The target is a DUF1858 domain-containing protein from Thermodesulfobacteriota, possibly a single domain of it: MSEKRTDITPETSVIDVISRYRETEKIFKRLEAETGACICCQGLFDTLRESAARFGFDLNAILREIRAVIANSEKVKKTDQDRGMP

The starting binder is a nanobody: QVQLVESGGGLVQAGGSLRLSCAASGRTDSIKLFGWFRQAQGKEREFVATIIVSIGITYYTNSVKGRFTISRDDATNTVYLQMNSLKPEDTAIYYCAANQDARFRKQPREETWGYWGQGTQVTVSS

Backbone model:
Amino acid sequence: MSEKRTDITPETSVIDVISRYRETEKIFKRLEAETGACICCQGLFDTLRESAARFGFDLNAILREIRAVIANSEKVKKTDQDRGMP
Amino acid sequence: QVQLVESGGGLVQAGGSLRLSCAASGRTDSIKLFGWFRQAQGKEREFVATIIVSIGITYYTNSVKGRFTISRDDATNTVYLQMNSLKPEDTAIYYCAANQDARFRKQPREETWGYWGQGTQVTVSS
């Protein structure tokens, strides 16, 4: 079965999200700026749930944002493949 | 199995620079992360820097940002730690580490890194 964009869960680590979906790094960098915390040096290996609790961001809002970034990335890739057919 | 060998440690004056190397050998194609940790006498081992192999993105602990740079040479499977503007508090044994399993979902601790080098001493005199 192919992997779906919903395979990112509260138990997925911050580093795993970034490693699999490079465009998601900007979400965490924004959170670092907003919270004043160094998520990518203190919580890089946390799950998303742990990171949200430790650094005080809204887990569900961030999960939605991550999934939206992933979905948009997949949509853009599919559109580029289809562009090969006039 | 992966073997990691550090080199480049030594004695340096405060304000000076050192470059540590970590040569990786064995089944290195499965490695997802390389990292540097350090342990000062009487303290717990602490994270210093990491590089994500697949995308080349790097992260640092706050106390070394702007002074230390981790990099990787793909051709030689060698990881470097360039340490500039060294301070006495940087004195420690520096360890190279590698992890095959960036997908592990919680509690990434030194125990969850699968491979470690022997360590190399860095001493910064005032």

The target site joins helical residues, including I15, D16, I18, S19, R22, E25, C40 and E50, with loop residues such as S13, L44 and F45. The starting binder meets it mainly through its CDR2 and CDR3 loops. Numbering is sequential along each chain rather than by an antibody scheme. Each candidate carries binder edits to the incumbent, the best design so far. All structures, and all gains, losses and neutral effects, are computed rather than measured.

## Candidate 1

With I55V and Y59N in CDR2 and F104L and K106P in CDR3, predicted binding comes out weaker than for the starting design. No reliable pose emerges. Binder Y59 had hydrogen-bonded to target E25 and rested against C40 and L44. Asparagine is probably too short to do both, though the other edits may contribute.

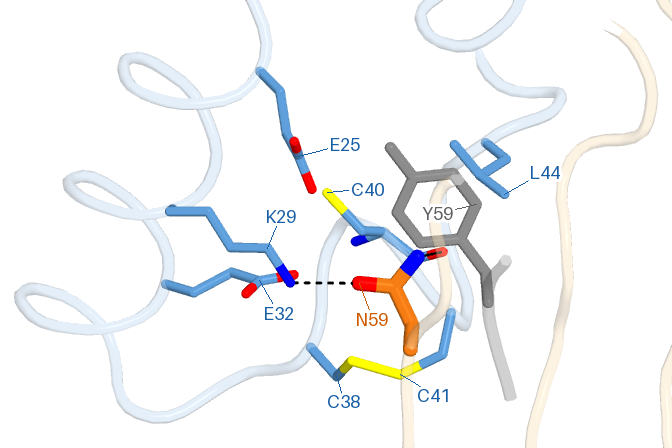
Y59N near target E25, C40 and L44, with the old side chain gray, the new one orange and target residues blue. Here and below, any dashes link polar atoms that lie close in one sampled model; a bond that most other predictions lack is treated as absent in the text.

## Candidate 2

I52V and S54G in CDR2, with F104L and Q107S in CDR3, likely make a poorer binder than the incumbent, as modelled. The binding geometry is uncertain. Valine shortens a side chain that lay against target S19, and glycine may loosen the loop. Binder F104 had bonded to target S13 through its backbone, which leucine could also offer.

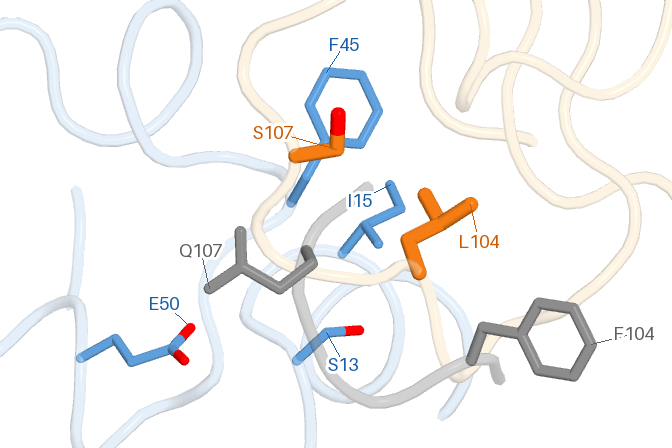
F104L and Q107S beside target S13, I15, F45 and E50.

## Candidate 3

The model estimates that I55F and I57L in CDR2, with R105H and Q107T in CDR3, greatly boost binding. Position 55 gives up target I18 and a backbone hydrogen bond to R22, and its new ring lies along S19, R20 and R22. Position 57 turns from target E25 to R22. Arginine's long stem plausibly suits these nonpolar partners.

Binder Y59 also gains target I15 and I18, and framework F47 reaches target L44. The edited CDR3 residues make little contact. No single edit can be credited, and all four are carried forward.

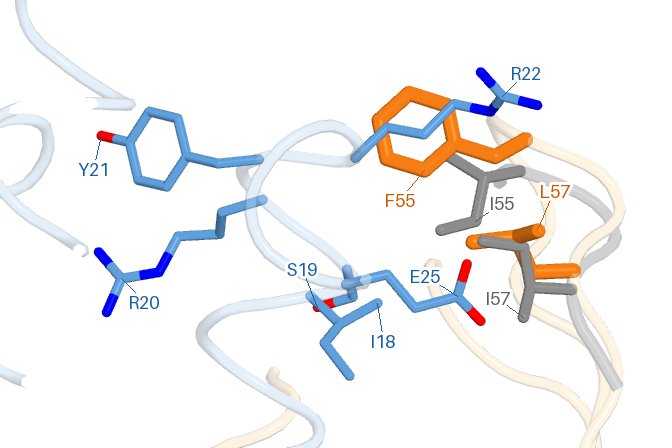
I55F and I57L beside target S19, R20, R22 and E25.

## Candidate 4

For F55T in CDR2 and P108I in CDR3, the prediction is much looser binding than the incumbent's. The complex cannot be placed with confidence. Threonine removes the ring covering target S19, R20 and R22, while isoleucine frees the backbone where proline had no lasting contact in the incumbent. Either change, or their combination, could be responsible.

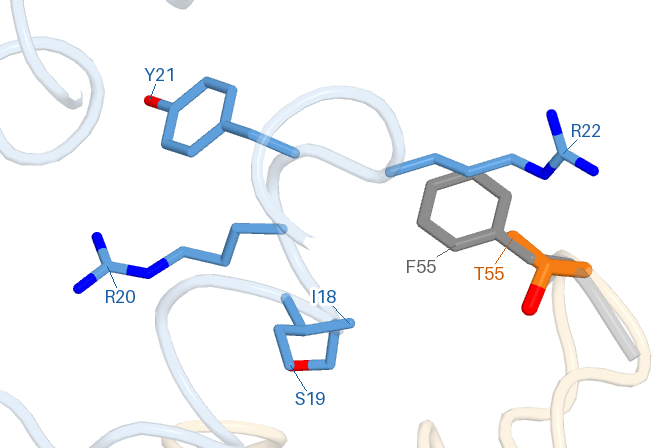
F55T laid onto the incumbent's pose, near target S19, R20 and R22.

## Candidate 5

With P108I and E110L in CDR3, predicted binding comes out far stronger than for the incumbent. Neither old residue held a steady contact. Binder I108 now nestles against target I15, D16 and F45, with backbone hydrogen bonds to S13 and D16. Unlike proline, isoleucine has an amide hydrogen to donate. Binder L110 gives target F45 a nonpolar neighbour in place of a carboxylate.

Binder T107 also gains packing on target T12 and hydrogen bonds to S13, while binder F55 and A102 lose target R20 and D16 respectively. Both edits are kept, and P108I is evidently not harmful in every setting.

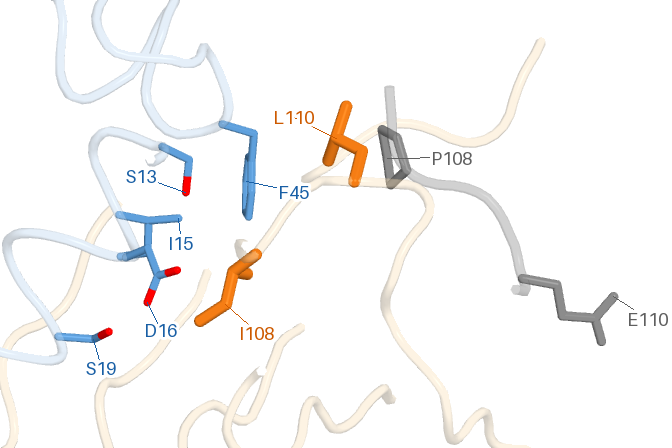
P108I and E110L near target S13, I15, D16 and F45, with the old binder laid onto the new pose.

## Candidate 6

I52L, S54P and F55L in CDR2, with R109Q in CDR3, are predicted to make a much poorer binder than the incumbent. No dependable pose results. Binder R109 had formed a salt bridge with target E50 and a hydrogen bond to the F45 backbone, and neutral glutamine cannot keep that charge pairing. The CDR2 edits may also upset the fit of position 52 against target I15, I18 and S19.

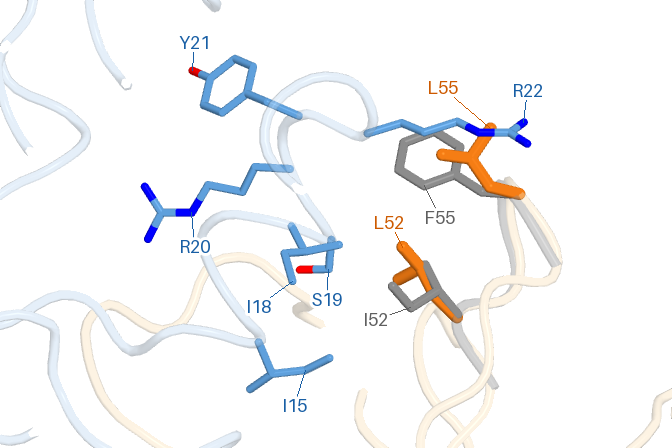
F55L and I52L laid onto the incumbent's pose, near target I15, I18, S19 and R22.

## Candidate 7

The model estimates that I52V in CDR2, with F104N, I108L and R109E in CDR3, sharply diminishes binding. The pose is unresolved. Glutamate would put a negative charge where arginine paired with target E50, a likely source of repulsion. Both isoleucines that touched target I15 also change shape, so the blame cannot be apportioned.

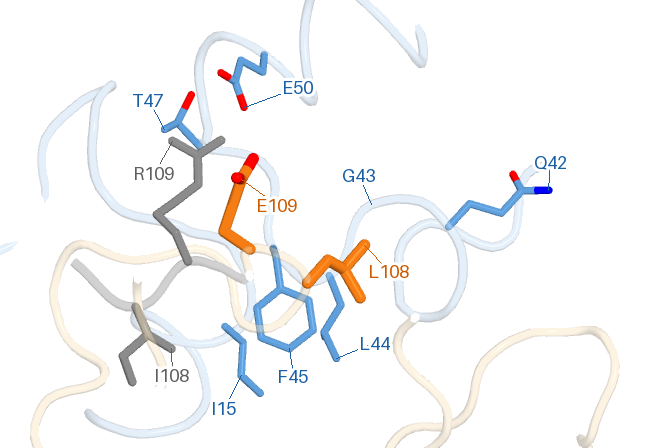
I108L and R109E laid onto the incumbent's pose, near target I15, F45 and E50.

## Candidate 8

For K106G and W113F in CDR3, the computed outcome is much looser binding than the incumbent's. Lysine had only grazed target D16 and R20, and position 113 still touches target F45. Farther away, binder F47 loses target L44 and binder N62 loses target C41. The framework may sit less snugly, but the local contacts do not explain so large a drop.

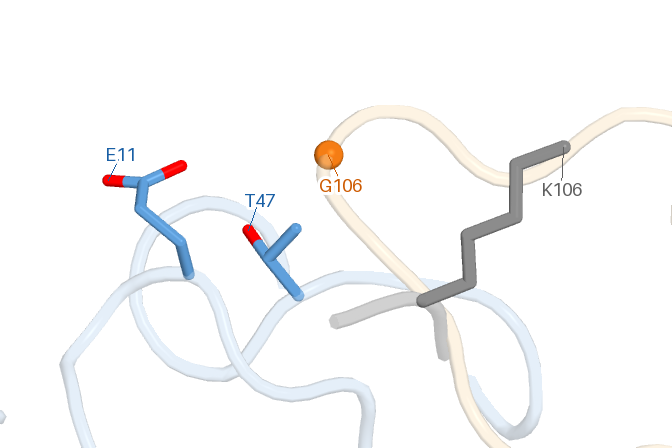
K106G near target E11 and T47, with the old binder laid onto the new pose.

## Candidate 9

With Q100T and F104E in CDR3, predicted binding comes out about equal to the incumbent's. Position 100 stays clear of the target. Position 104, previously without a stable partner, gains a salt bridge to target K4. Such a peripheral pair may gain little over contact with water, and the incumbent stands.

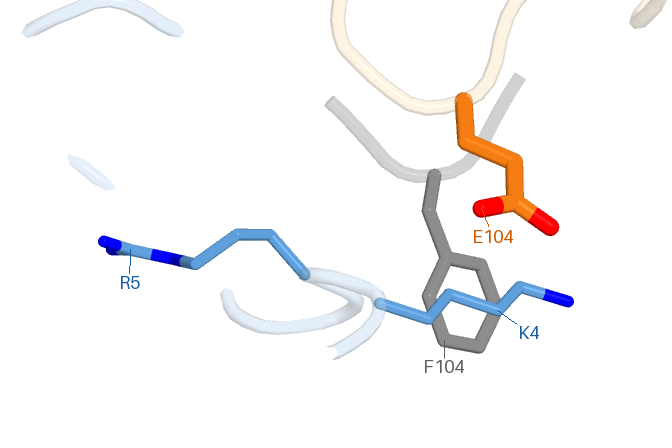
F104E beside target K4 and R5.

## Candidate 10

F34Y in CDR1, with N99I, K106G and W113F in CDR3, is expected to make a better binder than the incumbent. Positions 34 and 99 have no steady target contact before or after. Binder G106 skims target D16, and F113 keeps the aromatic contact with target F45. In CDR2, F55 gains a backbone hydrogen bond to target R22, and L57 gains packing against R22 and E25.

K106G and W113F fared badly alone as a pair, so F34Y, N99I or both make the difference, perhaps by supporting the loops from within. All four edits are carried forward.

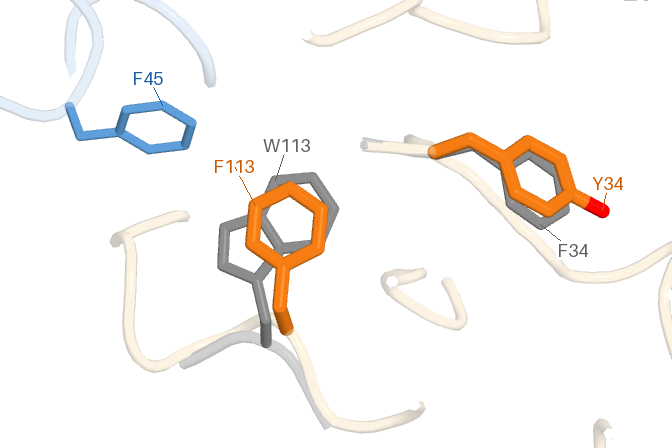
W113F and F34Y, shown with target F45.

## Candidate 11

The model estimates that F55T and T58A in CDR2 leave binding essentially unchanged. Position 55 keeps its packing on target R22 but loses S19, R20 and the backbone hydrogen bond. Position 58 touches nothing consistently. The ring thus seems dispensable here, unlike what candidate 4 might suggest, possibly because CDR3 now holds more of the interface. The incumbent is retained.

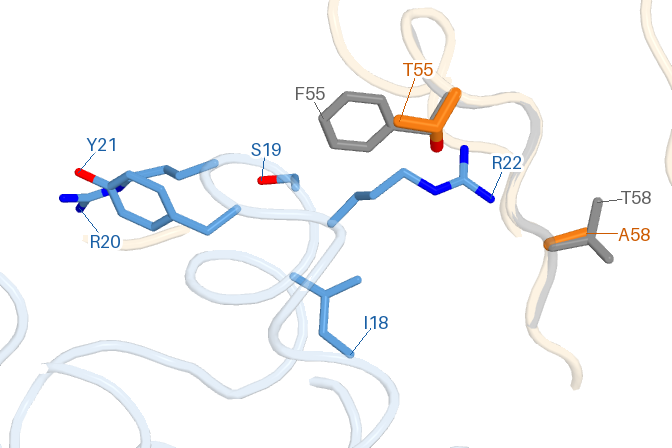
F55T and T58A near target S19, R20 and R22.

## Candidate 12

For I52F, F55M and Y59L in CDR2 and G106P in CDR3, the prediction is looser binding than the incumbent's. Binder L59 still touches target I15 and I18 but loses C40, L44 and the E25 hydrogen bond, consistent with its shorter reach and missing hydroxyl. Binder F52 loses target I18, and M55 merely brushes target S19. New contacts, including binder F37 on target F45, apparently fail to compensate.

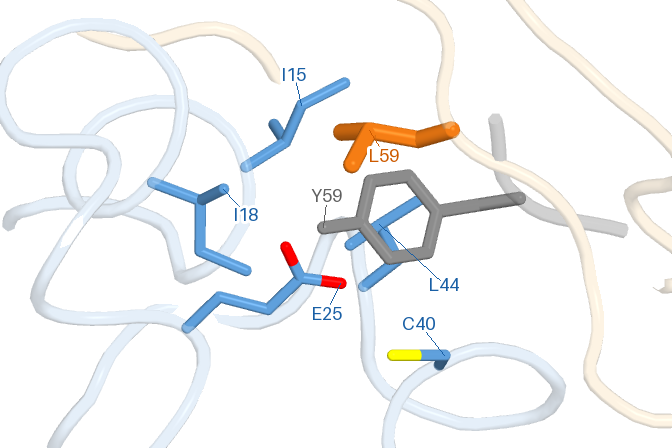
Y59L among target I15, I18, E25, C40 and L44.

## Candidate 13

With G106K, R109I, L110V and F113K in CDR3, predicted binding comes out far weaker than for the incumbent. The pose shifts. Binder K106 bonds to the target F45 backbone and pairs with D46, although it also approaches positively charged target R54. Positions 109, 110 and 113 all disengage, and binder T107 loses target T12 and the S13 backbone. The new polar contacts seem a poor exchange for the E50 salt bridge and the packing around F45.

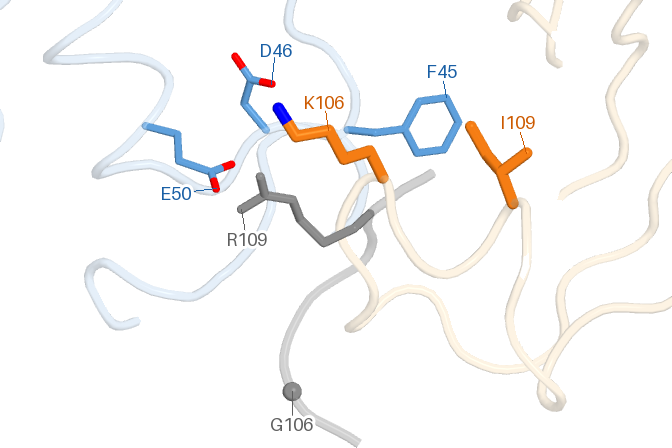
G106K and R109I near target F45, D46 and E50, with the old binder laid onto the new pose.

## Candidate 14

Y59N in CDR2, with T107L, L110R and F113N in CDR3, likely makes a much poorer binder than the incumbent, as computed. No trustworthy pose is found. The edits remove the broadly packed tyrosine and the threonine hydroxyl beside target S13 and D16. They also turn two nonpolar neighbours of target F45 polar. Any of these losses could matter.

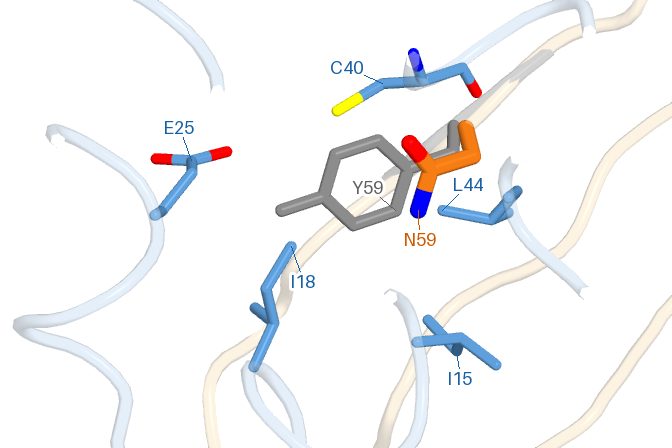
Y59N laid onto the incumbent's pose, near target I15, I18, E25, C40 and L44.

## Candidate 15

The model estimates that K32R in CDR1, I52V and F55L in CDR2 and L110Y in CDR3 diminish binding. Binder R32 gains a salt bridge to target D16 and a hydrogen bond to S19, but sits near like-charged R20. Binder L55 preserves most of the ring's contacts. However, V52 no longer reaches target I15 or I18, and Y110 hardly meets target F45. Thinner hydrophobic packing plausibly outweighs the polar gains.

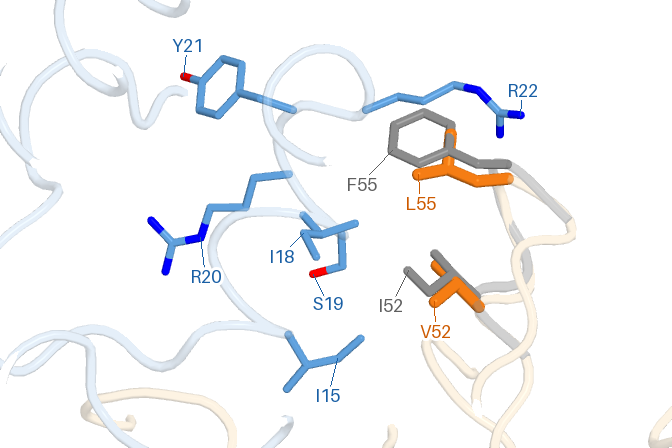
F55L and I52V beside target I15, I18, S19 and R22.

## Candidate 16

For L57F and Y59R in CDR2, the computed outcome is much looser binding than the incumbent's. The model settles on no clear pose. Arginine could in principle pair with target E25, but it would bring a charge into the largely nonpolar patch that tyrosine covered. Phenylalanine may also crowd leucine's place against target R22 and E25.

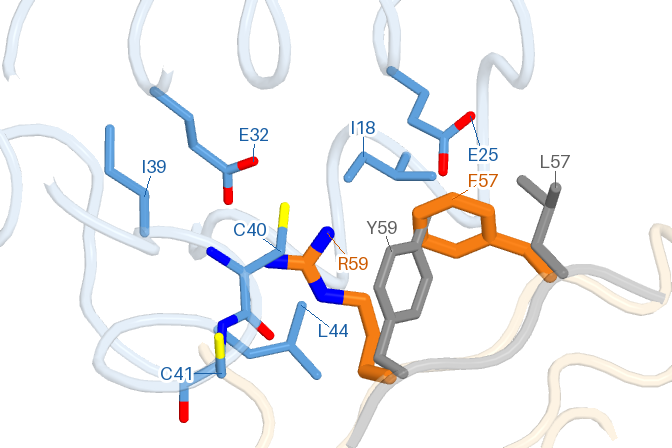
Y59R and L57F laid onto the incumbent's pose, near target I18, E25, C40 and L44.

## Candidate 17

With L33Q in CDR1, F55L and Y59D in CDR2 and I108S in CDR3, predicted binding comes out far weaker than for the incumbent. The placement is unreliable. Three side chains that touched target I15 become polar, and aspartate would face the like charge of target E25. Both effects are plausible causes.

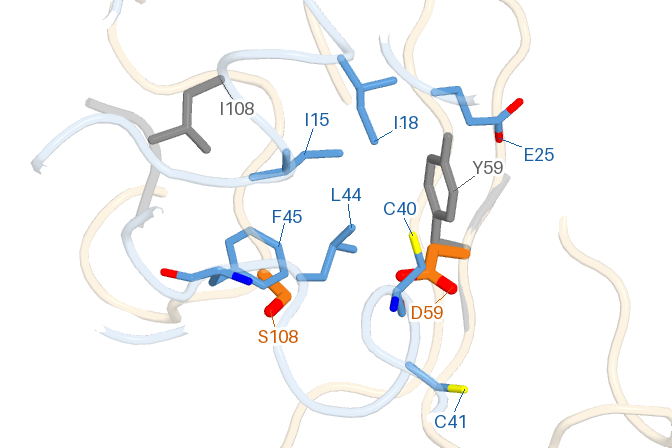
Y59D and I108S laid onto the incumbent's pose, near target I15, E25 and F45.

## Candidate 18

Y59S in CDR2 and R109Y in CDR3 are predicted to make a much poorer binder than the incumbent. No convincing pose forms. Serine keeps a hydroxyl but lacks the ring that carried it to target E25, and tyrosine cannot form a salt bridge with target E50. Both loops probably lose an anchor.

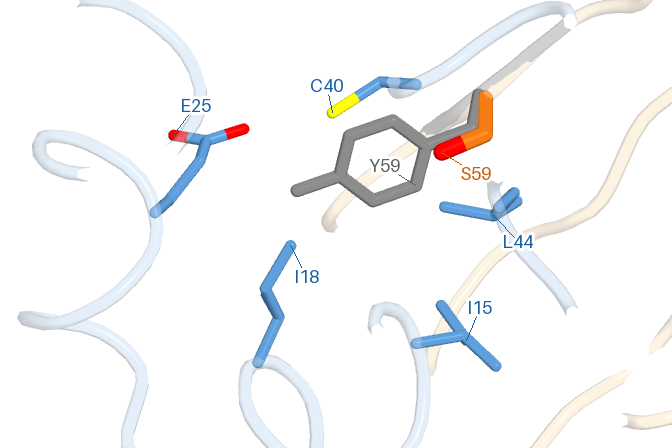
Y59S laid onto the incumbent's pose, near target I15, I18, E25, C40 and L44.

## Candidate 19

The model estimates that S54D and L57T in CDR2, with G106R and I108F in CDR3, greatly diminish binding. Binder F108 still touches target I15 and D16 but loses F45 and its backbone hydrogen bonds, while binder R109 releases the target F45 backbone. The bulkier ring may displace the loop. Binder T57 only grazes target E25, F55 loses its bond to target R22, and the new charges find no firm partners.

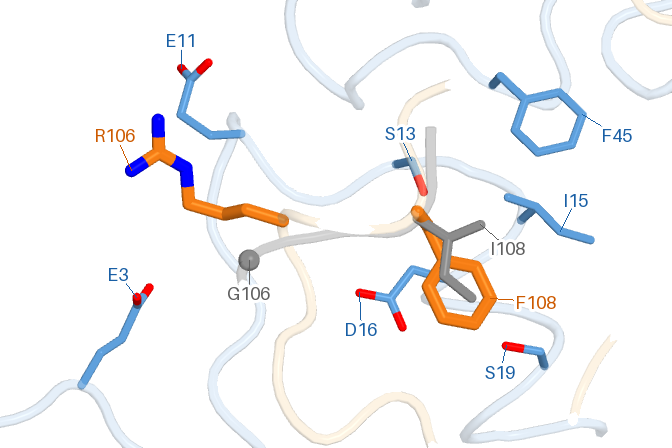
I108F and G106R near target S13, I15, D16 and F45.

## The resulting design

Candidate 10 is the best overall and is predicted to bind far better than the start, with a confidently modelled interface. It carries F34Y, I55F, I57L, N99I, R105H, K106G, Q107T, P108I, E110L and W113F.

Its sequence is: QVQLVESGGGLVQAGGSLRLSCAASGRTDSIKLYGWFRQAQGKEREFVATIIVSFGLTYYTNSVKGRFTISRDDATNTVYLQMNSLKPEDTAIYYCAAIQDARFHGTIRLETFGYWGQGTQVTVSS

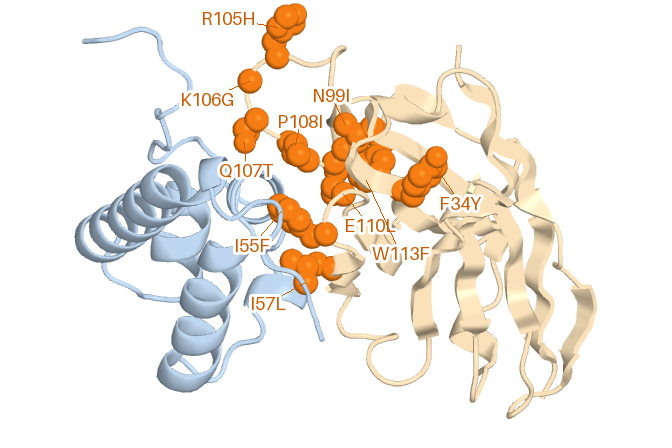
The final complex, with the target pale blue, the binder pale orange and side chains that differ from the start as orange spheres.

Because edits came in groups, preferences at single positions remain inferences. In CDR2, the predictions favor isoleucine at 52, against target I15 and I18, and tyrosine at 59, whose ring covers the nonpolar patch while its hydroxyl reaches target E25. Every candidate that replaced either fared worse. Leucine at 57 suits target R22 and E25, while position 55 can tolerate a smaller residue than phenylalanine.

In CDR3, they favor threonine at 107 for hydrogen bonds to target S13 and D16, and isoleucine at 108 for packing and backbone bonding. Arginine at 109 pairs with target E50. Leucine at 110 and an aromatic ring at 113 flank target F45, supported by framework F47.

The predictions argue against placing polar or charged side chains on target I15 and F45, adding bulk at binder position 108, removing the positive charge at 109, or trading central packing for peripheral salt bridges.